Design review of a minibinder against a Colwelliaceae alpha/beta fold hydrolase

The starting design is a 68-residue minibinder that lays its first helix across an alpha/beta fold hydrolase from Colwelliaceae, with its second helix touching one edge of the site. All structures and binding outcomes here are computed predictions, not experimental measurements.

Target sequence: MQPAKPQLEKQNHHKFPGVYISGNGPAVVMLHSSLSSARQWRVLEQALAVNYTCINFDLLGYGAAPEVDNKAAYSLATETSRILDVVEQLIGDQPFHLVGHSFGGAIALKIALENHSRILSLSLYEPVAFHLLKPGTEARAMVDEFAQQVSQLDHYKGAEHFTDVWNSPGFFKSLPQKMQALMAANIDKVNLDFIGLIGERYQAADYGAINAQTLLICGRHSPIKAHRIVEILDASLTNVNKVVIDAGHMGPVTKPELVAELMLSNINQ

Starting binder sequence: DPNSFYDKLAYAFFYFLFELEDFIDKFNNGDIDDKEIKKRLKELEKSFEHILELLKKFEKELKEELKK

This is the structural model for those sequences.
Amino acid sequence: MQPAKPQLEKQNHHKFPGVYISGNGPAVVMLHSSLSSARQWRVLEQALAVNYTCINFDLLGYGAAPEVDNKAAYSLATETSRILDVVEQLIGDQPFHLVGHSFGGAIALKIALENHSRILSLSLYEPVAFHLLKPGTEARAMVDEFAQQVSQLDHYKGAEHFTDVWNSPGFFKSLPQKMQALMAANIDKVNLDFIGLIGERYQAADYGAINAQTLLICGRHSPIKAHRIVEILDASLTNVNKVVIDAGHMGPVTKPELVAELMLSNINQ
Amino acid sequence: DPNSFYDKLAYAFFYFLFELEDFIDKFNNGDIDDKEIKKRLKELEKSFEHILELLKKFEKELKEELKK
């Protein structure tokens, strides 16, 4: 008789491709950034799983998640519909905590706005709610130009341009070659991410409906477009605490213990 | 720039640790054969060498800054 092997939380997505479930207790839904995966939340997930059920998603087209089925109909609702279907099957109509970074932060905002009575807390790292940058402004034009530049480059150069703009010149080429290849392979999904983000139609004032205690983390060294959106949300959210840390846009990866400490504190209330 | 170097190094460690953890998990679960073990160990060595290369590049950059 062979001894039973330990089950590891990373392997628990048998029913829902790209969904990793760990721990027990109130649910925490976790949403990563473009060109990342559920693995970026490892430190926070390990800390939460002691007292919470972590529902950690690979977003569509990333990691082990399904591909987008109908690209022509893609919107941010495509992401939220999948997430809420999984949440419904796992916890029914029970309330839950939300964690989101960048692209995942914009998704978290949409879920929280459309389901605000179910949200126990909201923890955001630089959500890229680009739709809040008004058309005709310089800030919106910069985002539109950025999206166009990424879409027109070959896969490697597109991934390089995307990551260097968010981080620093030469950042992409400093990454391990396997990571460069993975990002290049996923850059077509980033084009859909832009479409979903820009296609949102909520106004800044609408976010006042979110009553959940909201942590809004901003990296001191992040690009101005991230700071501009954080400023709009800080002014619009009813119950918000903005925190600036000594990091860039990818603080959840580069300063994971500090980010986890802040988010855990917000979730624990 | 020290902040840029920190971020590059942090990503390299993040990738190395993820690959190491995935390898250990598969080994413990019996989900890996001898051929894949050799492949994974070579990939981990390459990832660690990448970290060393970043450190050497940063040392060179610091020495140039100190000469100014």
């Amino acid at each position: 008789m062979q001894p039973a092997k330990p089950q590891l939380e990373k392997q628990n997505h048998h029913k829902f491709p790209g969904v990793y479930i760990s721990g027990n207790g109130p649910a925490v839904v976790m949403l990563h950034s473009s060109l990342s995966s559920a693995r970026q939340w490892r430190v926070l997930e390990q800390a939460l799983a002691v007292n919470y059920t972590c529902i950690n998603f690979d977003l569509l087209g990333y990691g082990a998640a399904p591909e987008v089925d109908n690209k022509a109909a893609y919107s941010l609702a495509t992401e939220t519909s999948r997430i809420l279907d999984v949440v419904e099957q796992l916890i029914g109509d029970q309330p839950f905590h939300l964690v989101g970074h960048s692209f995942g932060g914009a998704i978290a905002l949409k879920i929280a706005l459309e389901n605000h009575s179910r949200i126990l807390s909201l923890s955001l790292y630089e959500p890229v709610a680009f739709h809040l940058l008004k058309p005709g402004t310089e800030a919106r034009a910069m985002v539109d130009e950025f999206a166009q530049q990424v879409s027109q480059l070959d896969h490697y150069k597109g991934a390089e341009h995307f990551t260097d703009v968010w981080n620093s010149p030469g950042f992409f080429k400093s990454l391990p070659q396997k990571m460069q290849a993975l990002m290049a392979a996923n850059i077509d999904k980033v084009n859909l991410d832009f479409i979903g983000l820009i296609g949102e139609r909520y106004q800044a004032a609408d976010y006042g409906a979110i009553n959940a205690q909201t942590l809004l983390i901003c990296g001191r060294h992040s690009p101005i477009k991230a700071h501009r959106i954080v400023e709009i949300l800080d002014a619009s959210l009813t119950n918000v605490n903005k925190v600036v840390i000594d990091a860039g846009h990818m603080g959840p990866v580069t300063k994971p213990e500090l980010v986890a400490e802040l988010m855990l504190s917000n979730i624990n209330q | 720039d020290p902040n840029s170097f920190y971020d590059k190094l942090a990503y390299a460690f993040f990738y190395f640790l993820f690959e190491l953890e995935d390898f250990i998990d598969k080994f413990n679960n019996g989900d890996i054969d001898d051929k894949e073990i050799k492949k994974r160990l070579k990939e981990l060595e390459k990832s660690f060498e990448h970290i060393l290369e970043l450190l050497k590049k940063f040392e060179k950059e610091l020495k140039e800054e100190l000469k100014k």

At the centre, binder Y11 lies in a largely hydrophobic patch of target F171, L175, M179, M250, V253 and T254, flanked by binder F14 and Y15. Toward the edges, binder Y6 and H50 hydrogen-bond to the target backbone, while binder E21 and E43 pair with target R42 and K178. Each mutant is made from, and compared with, the template, meaning the best design so far.

N3→R/Y6→W/Y15→L ranks worse than the starting template. Binder R3 trades a hydrogen bond to target H221 for a salt bridge with D246, and the pose shifts. Binder W6, lacking tyrosine's hydroxyl, loses the backbone bond to target T254, and binder L15 leaves target P176 and K178. Any of these changes could contribute.

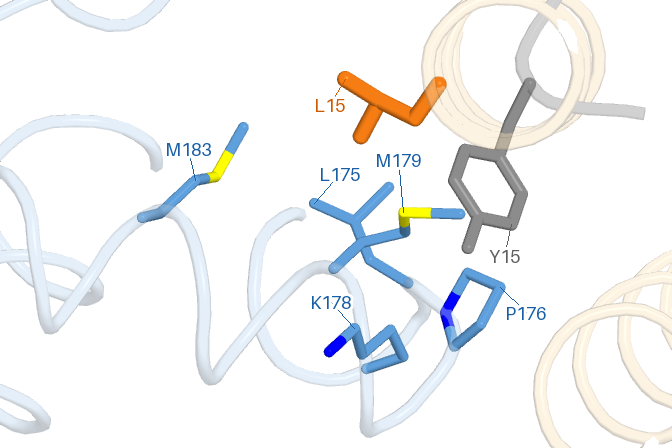
Binder Y15→L near target P176, K178 and M179, with the old side chain gray, the new one orange and target residues blue. Throughout, dashed lines are the polar contacts of just the one model drawn; the text follows the consensus of the predictions, so the two can differ.

S4→Q/F18→G outperforms the template in silico and replaces it. Binder Q4 rests against target S168 instead of hydrogen-bonding to it. Without its ring, binder position 18 only grazes target R39, which now pairs with binder E19. Making room for that salt bridge may help, though neither mutation is tested alone.

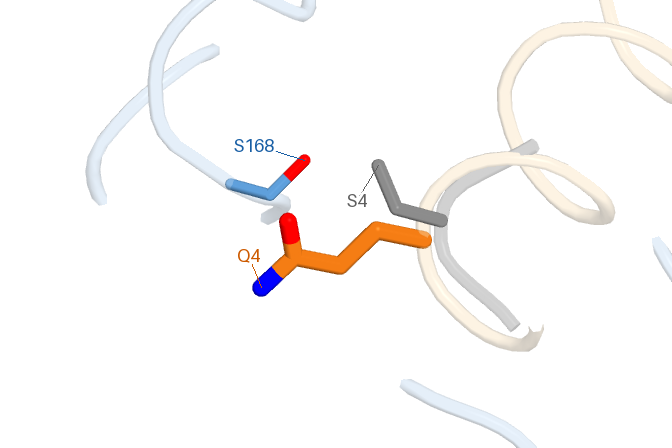
Binder S4→Q beside target S168.

F14→A/D31→N is predicted to be tolerated, without gain, and is not kept. Binder A14 gives up the ring's packing against target R39, Q40 and M179, while loop position 31 stays off the interface. Small gains elsewhere, including a hydrogen bond from binder D7 to target H221, may compensate.

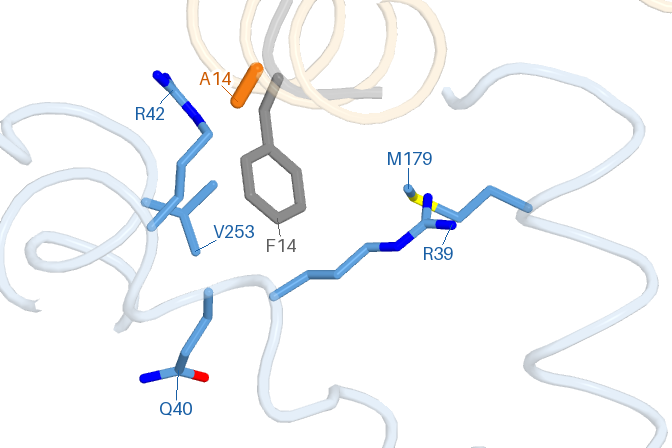
Binder F14→A among target R39, Q40, M179 and V253.

For Q4→Y/Y15→Q/E21→Y, the predicted effect is negative. Binder Y4 still meets target S168, but binder Q15 loses target P176, and uncharged Y21 cannot keep the salt bridge to target R42. Binder E19 also parts from target R39, so poorer charge pairing is a plausible cost.

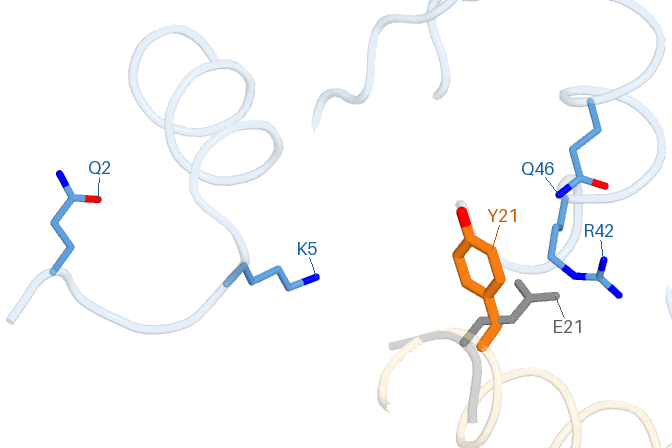
Binder E21→Y near target R42 and Q46.

N3→R/A12→N/F14→Y ranks better and becomes the template. Each new side chain adds a hydrogen bond to the target: R3 to H221, N12 to the backbone of S174, and Y14 to the backbone of Q40. Tyrosine supplies its hydroxyl while keeping most of phenylalanine's packing. The added bonds probably help, but no single mutation can take the credit.

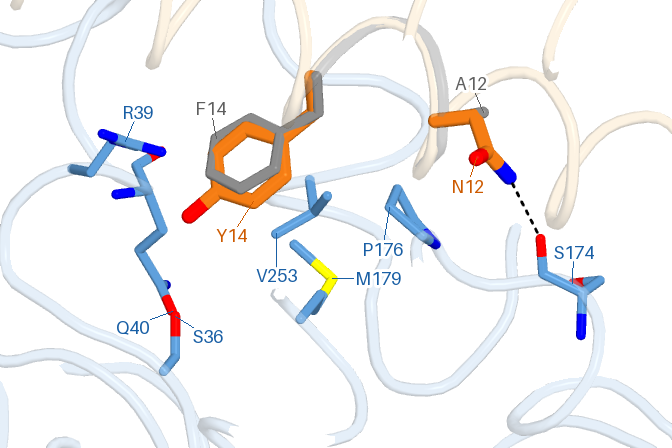
Binder F14→Y and A12→N with target R39, Q40, S174, P176 and V253.

Y6→F/Y15→L/K38→L ranks about level, so the template stands. Binder F6 loses the backbone bond to target T254, suggesting that this bond is dispensable here. Binder L15 keeps tyrosine's hydrophobic contacts with target P176 and M179, and binder position 38 has no lasting target contact in either form.

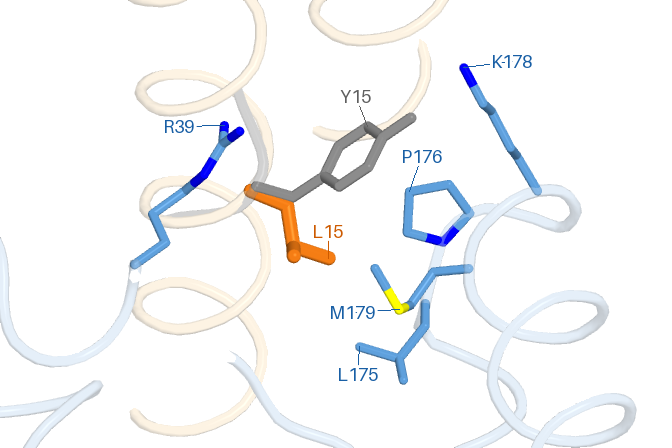
Binder Y15→L beside target L175, P176 and M179.

Y15→L/I32→L/H50→N is predicted to be neutral and is set aside. This time binder L15 retains target M179 but not P176, and the loop mutation makes no steady contact. Binder N50 reproduces histidine's hydrogen bond to the backbone of target S174, as its polar amide is well equipped to do.

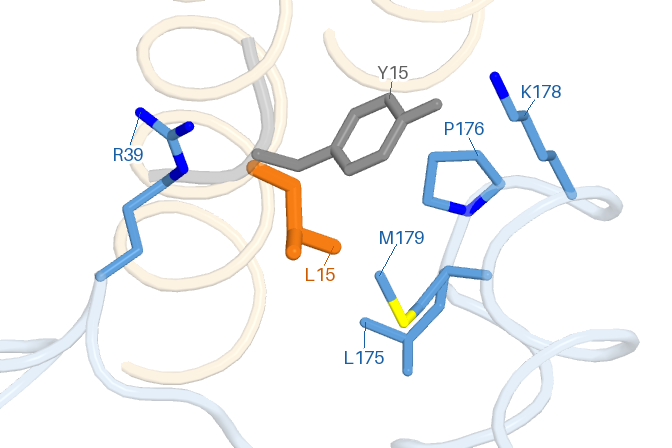
Binder Y15→L with target P176, K178 and M179.

S47→T/H50→N leaves the ranking about the same and the template unchanged. Threonine's extra methyl group appears to bring binder position 47 against target P176, and binder N50 holds the bond to target S174. Meanwhile, binder E21 loses packing with target R42 and a hydrogen bond to Q46.

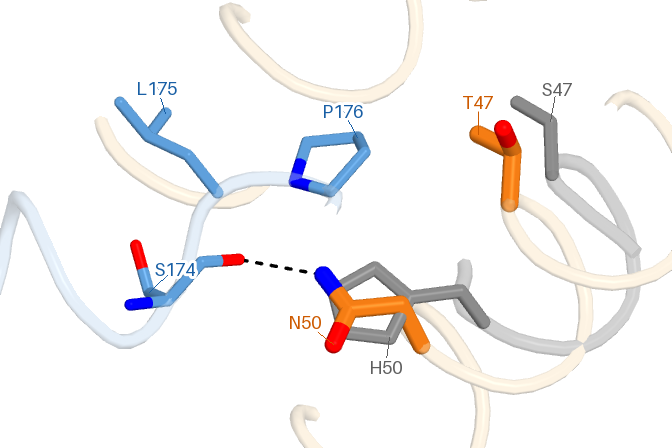
Binder H50→N and S47→T near target S174, L175 and P176.

H50→N/E53→R is predicted to be tolerated but earns no place in the template. The backbone bond from binder position 50 survives again. Binder R53 only brushes target K173 and S174, where glutamate had no stable contact, apparently too little to matter.

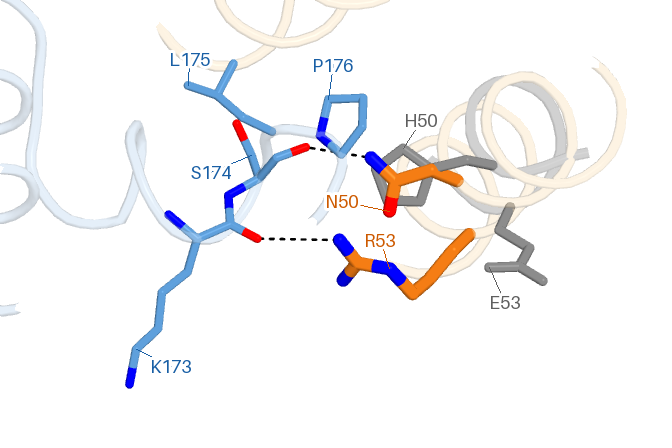
Binder H50→N and E53→R near target K173 and S174.

D7→Y/K8→H/H50→F underperforms in silico by a wide margin. Binder Y7 adds a backbone bond to target G248, and binder H8 keeps lysine's contacts with target F171 and S174. Binder F50 lies against target S174, L175 and P176 but cannot hydrogen-bond. Covering that backbone without a polar partner, or removing two charges, may be costly, but the contacts do not settle it.

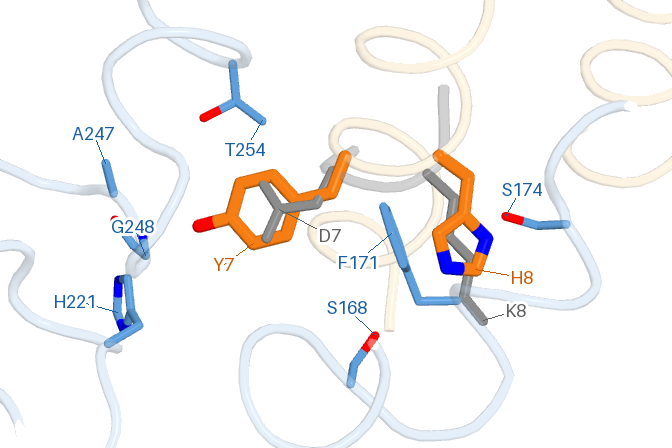
Binder K8→H and D7→Y with target F171, S174, G248 and T254.

D7→L/E19→S/L54→Q is predicted to be severely damaging. In the template, binder D7 touches target T254, binder E19 pairs with target R39, and binder L54 skims target S174. The mutant cannot be placed reliably on the target, so there are no new contacts to explain the drop.

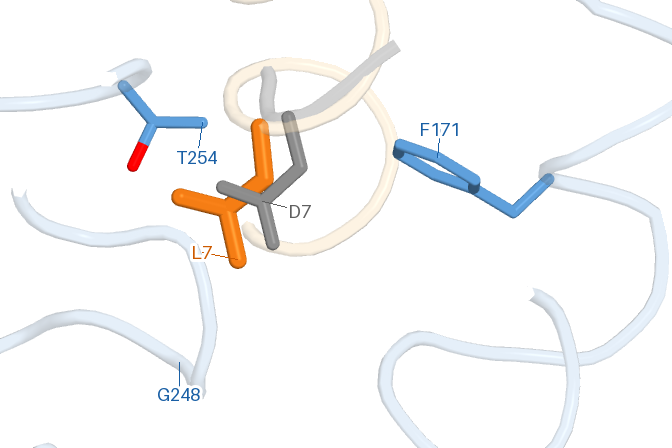
Binder D7→L with target F171, G248 and T254.

K8→W/Y15→F/E19→K ranks worse. Binder W8 gains a hydrogen bond to target S168, and binder F15 moves from target P176 toward L175 and M183. The charge reversal breaks binder position 19's bridge to target R39 and puts a lysine near target K178. That may suit this basic edge poorly, even though binder E21 takes over the pairing with R39.

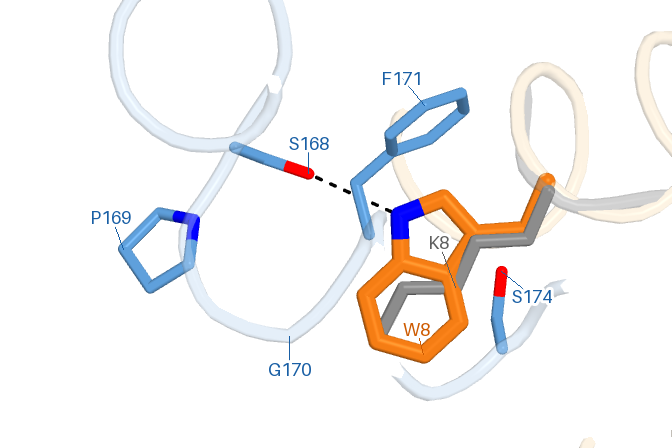
Binder K8→W beside target S168, G170, F171 and S174.

With Y15→L/G18→A/H50→N, the predicted effect is negligible, and the template stays. Binder L15 and N50 preserve their predecessors' contacts, while the methyl of binder A18 settles against target R39, which glycine hardly reaches. There seems to be room for a small side chain here.

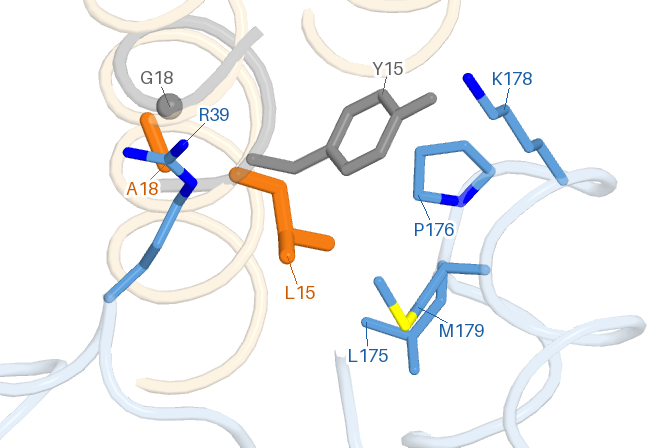
Binder Y15→L and G18→A near target R39, P176 and M179.

R3→Q/Y11→V/N12→F ranks far worse. Binder V11 still reaches target F171 and M250 but loses L175, M179 and V253, and the binder shifts on the surface. Binder Q3 and F12 forfeit the hydrogen bonds to target H221 and S174. Valine is probably too small for the central patch, although the lost bonds may matter too.

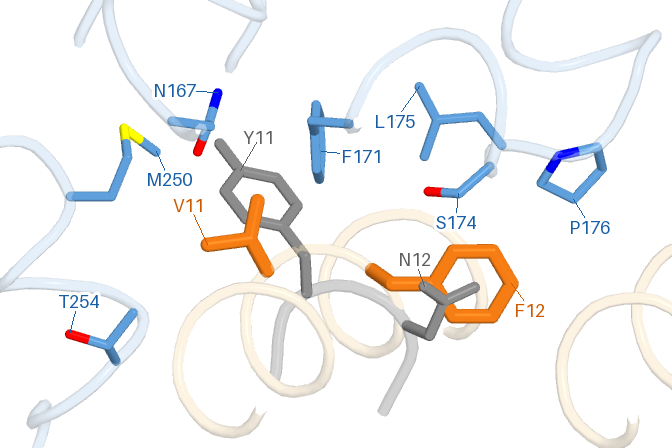
Binder Y11→V and N12→F among target F171, S174, L175, P176 and M250.

F5→E/S47→T/H50→N is predicted to be advantageous and is carried forward. Binder T47 lightly touches target P176, and binder N50 keeps the backbone bond. Because that pair alone is neutral on the same template, the comparison points to F5→E, yet binder position 5 has no steady target contact before or after. The benefit may be indirect, through less exposed hydrophobic surface or more negative charge. Elsewhere, binder D7 bonds to target H221 and binder E19 gains a bridge to target K178, though binder R40 brings a like charge near that lysine.

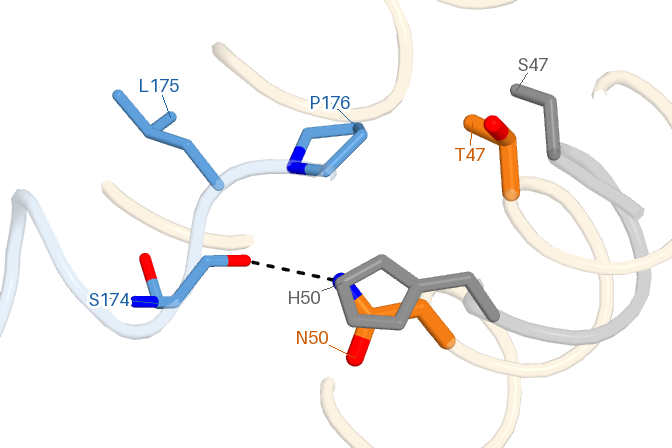
Binder H50→N and S47→T beside target S174, L175 and P176.

The best design overall carries N3→R/S4→Q/F5→E/A12→N/F14→Y/F18→G/S47→T/H50→N. It ranks far better than the start, and its interface is predicted with confidence.

Final binder sequence: DPRQEYDKLAYNFYYFLGELEDFIDKFNNGDIDDKEIKKRLKELEKTFENILELLKKFEKELKEELKK

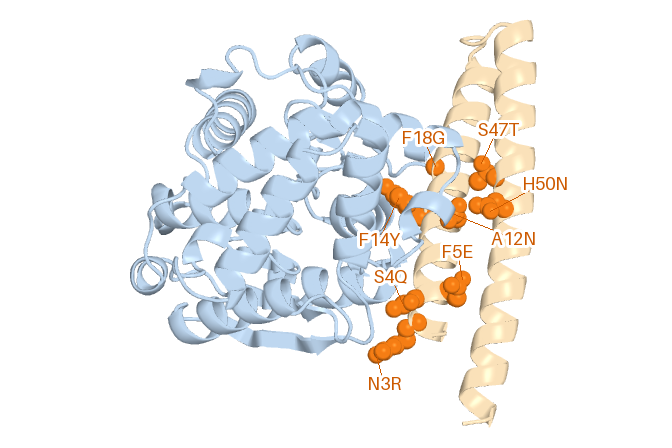
The whole final complex, with the target pale blue, the binder pale orange and side chains that differ from the start as orange spheres.

The predictions favor a helix centred on a large aromatic at binder position 11, covering the target patch around F171, M179 and M250. Beside it, binder position 15 accepts tyrosine or leucine. Tyrosine at binder position 14 combines packing with a backbone bond, though alanine is tolerated in place of the original phenylalanine. Around this core, the favored binder has polar groups at 12 and 50 for the backbone of target S174, glycine or alanine at 18, and glutamates at 19, 21 and 43 facing target R39, R42 and K178. Off the interface, glutamate is preferred to phenylalanine at binder position 5.

The binder changes to avoid, each seen only alongside other mutations, are shrinking Y11, putting phenylalanine at 12 or 50, and removing the acidic side chains at 7, 19 or 21.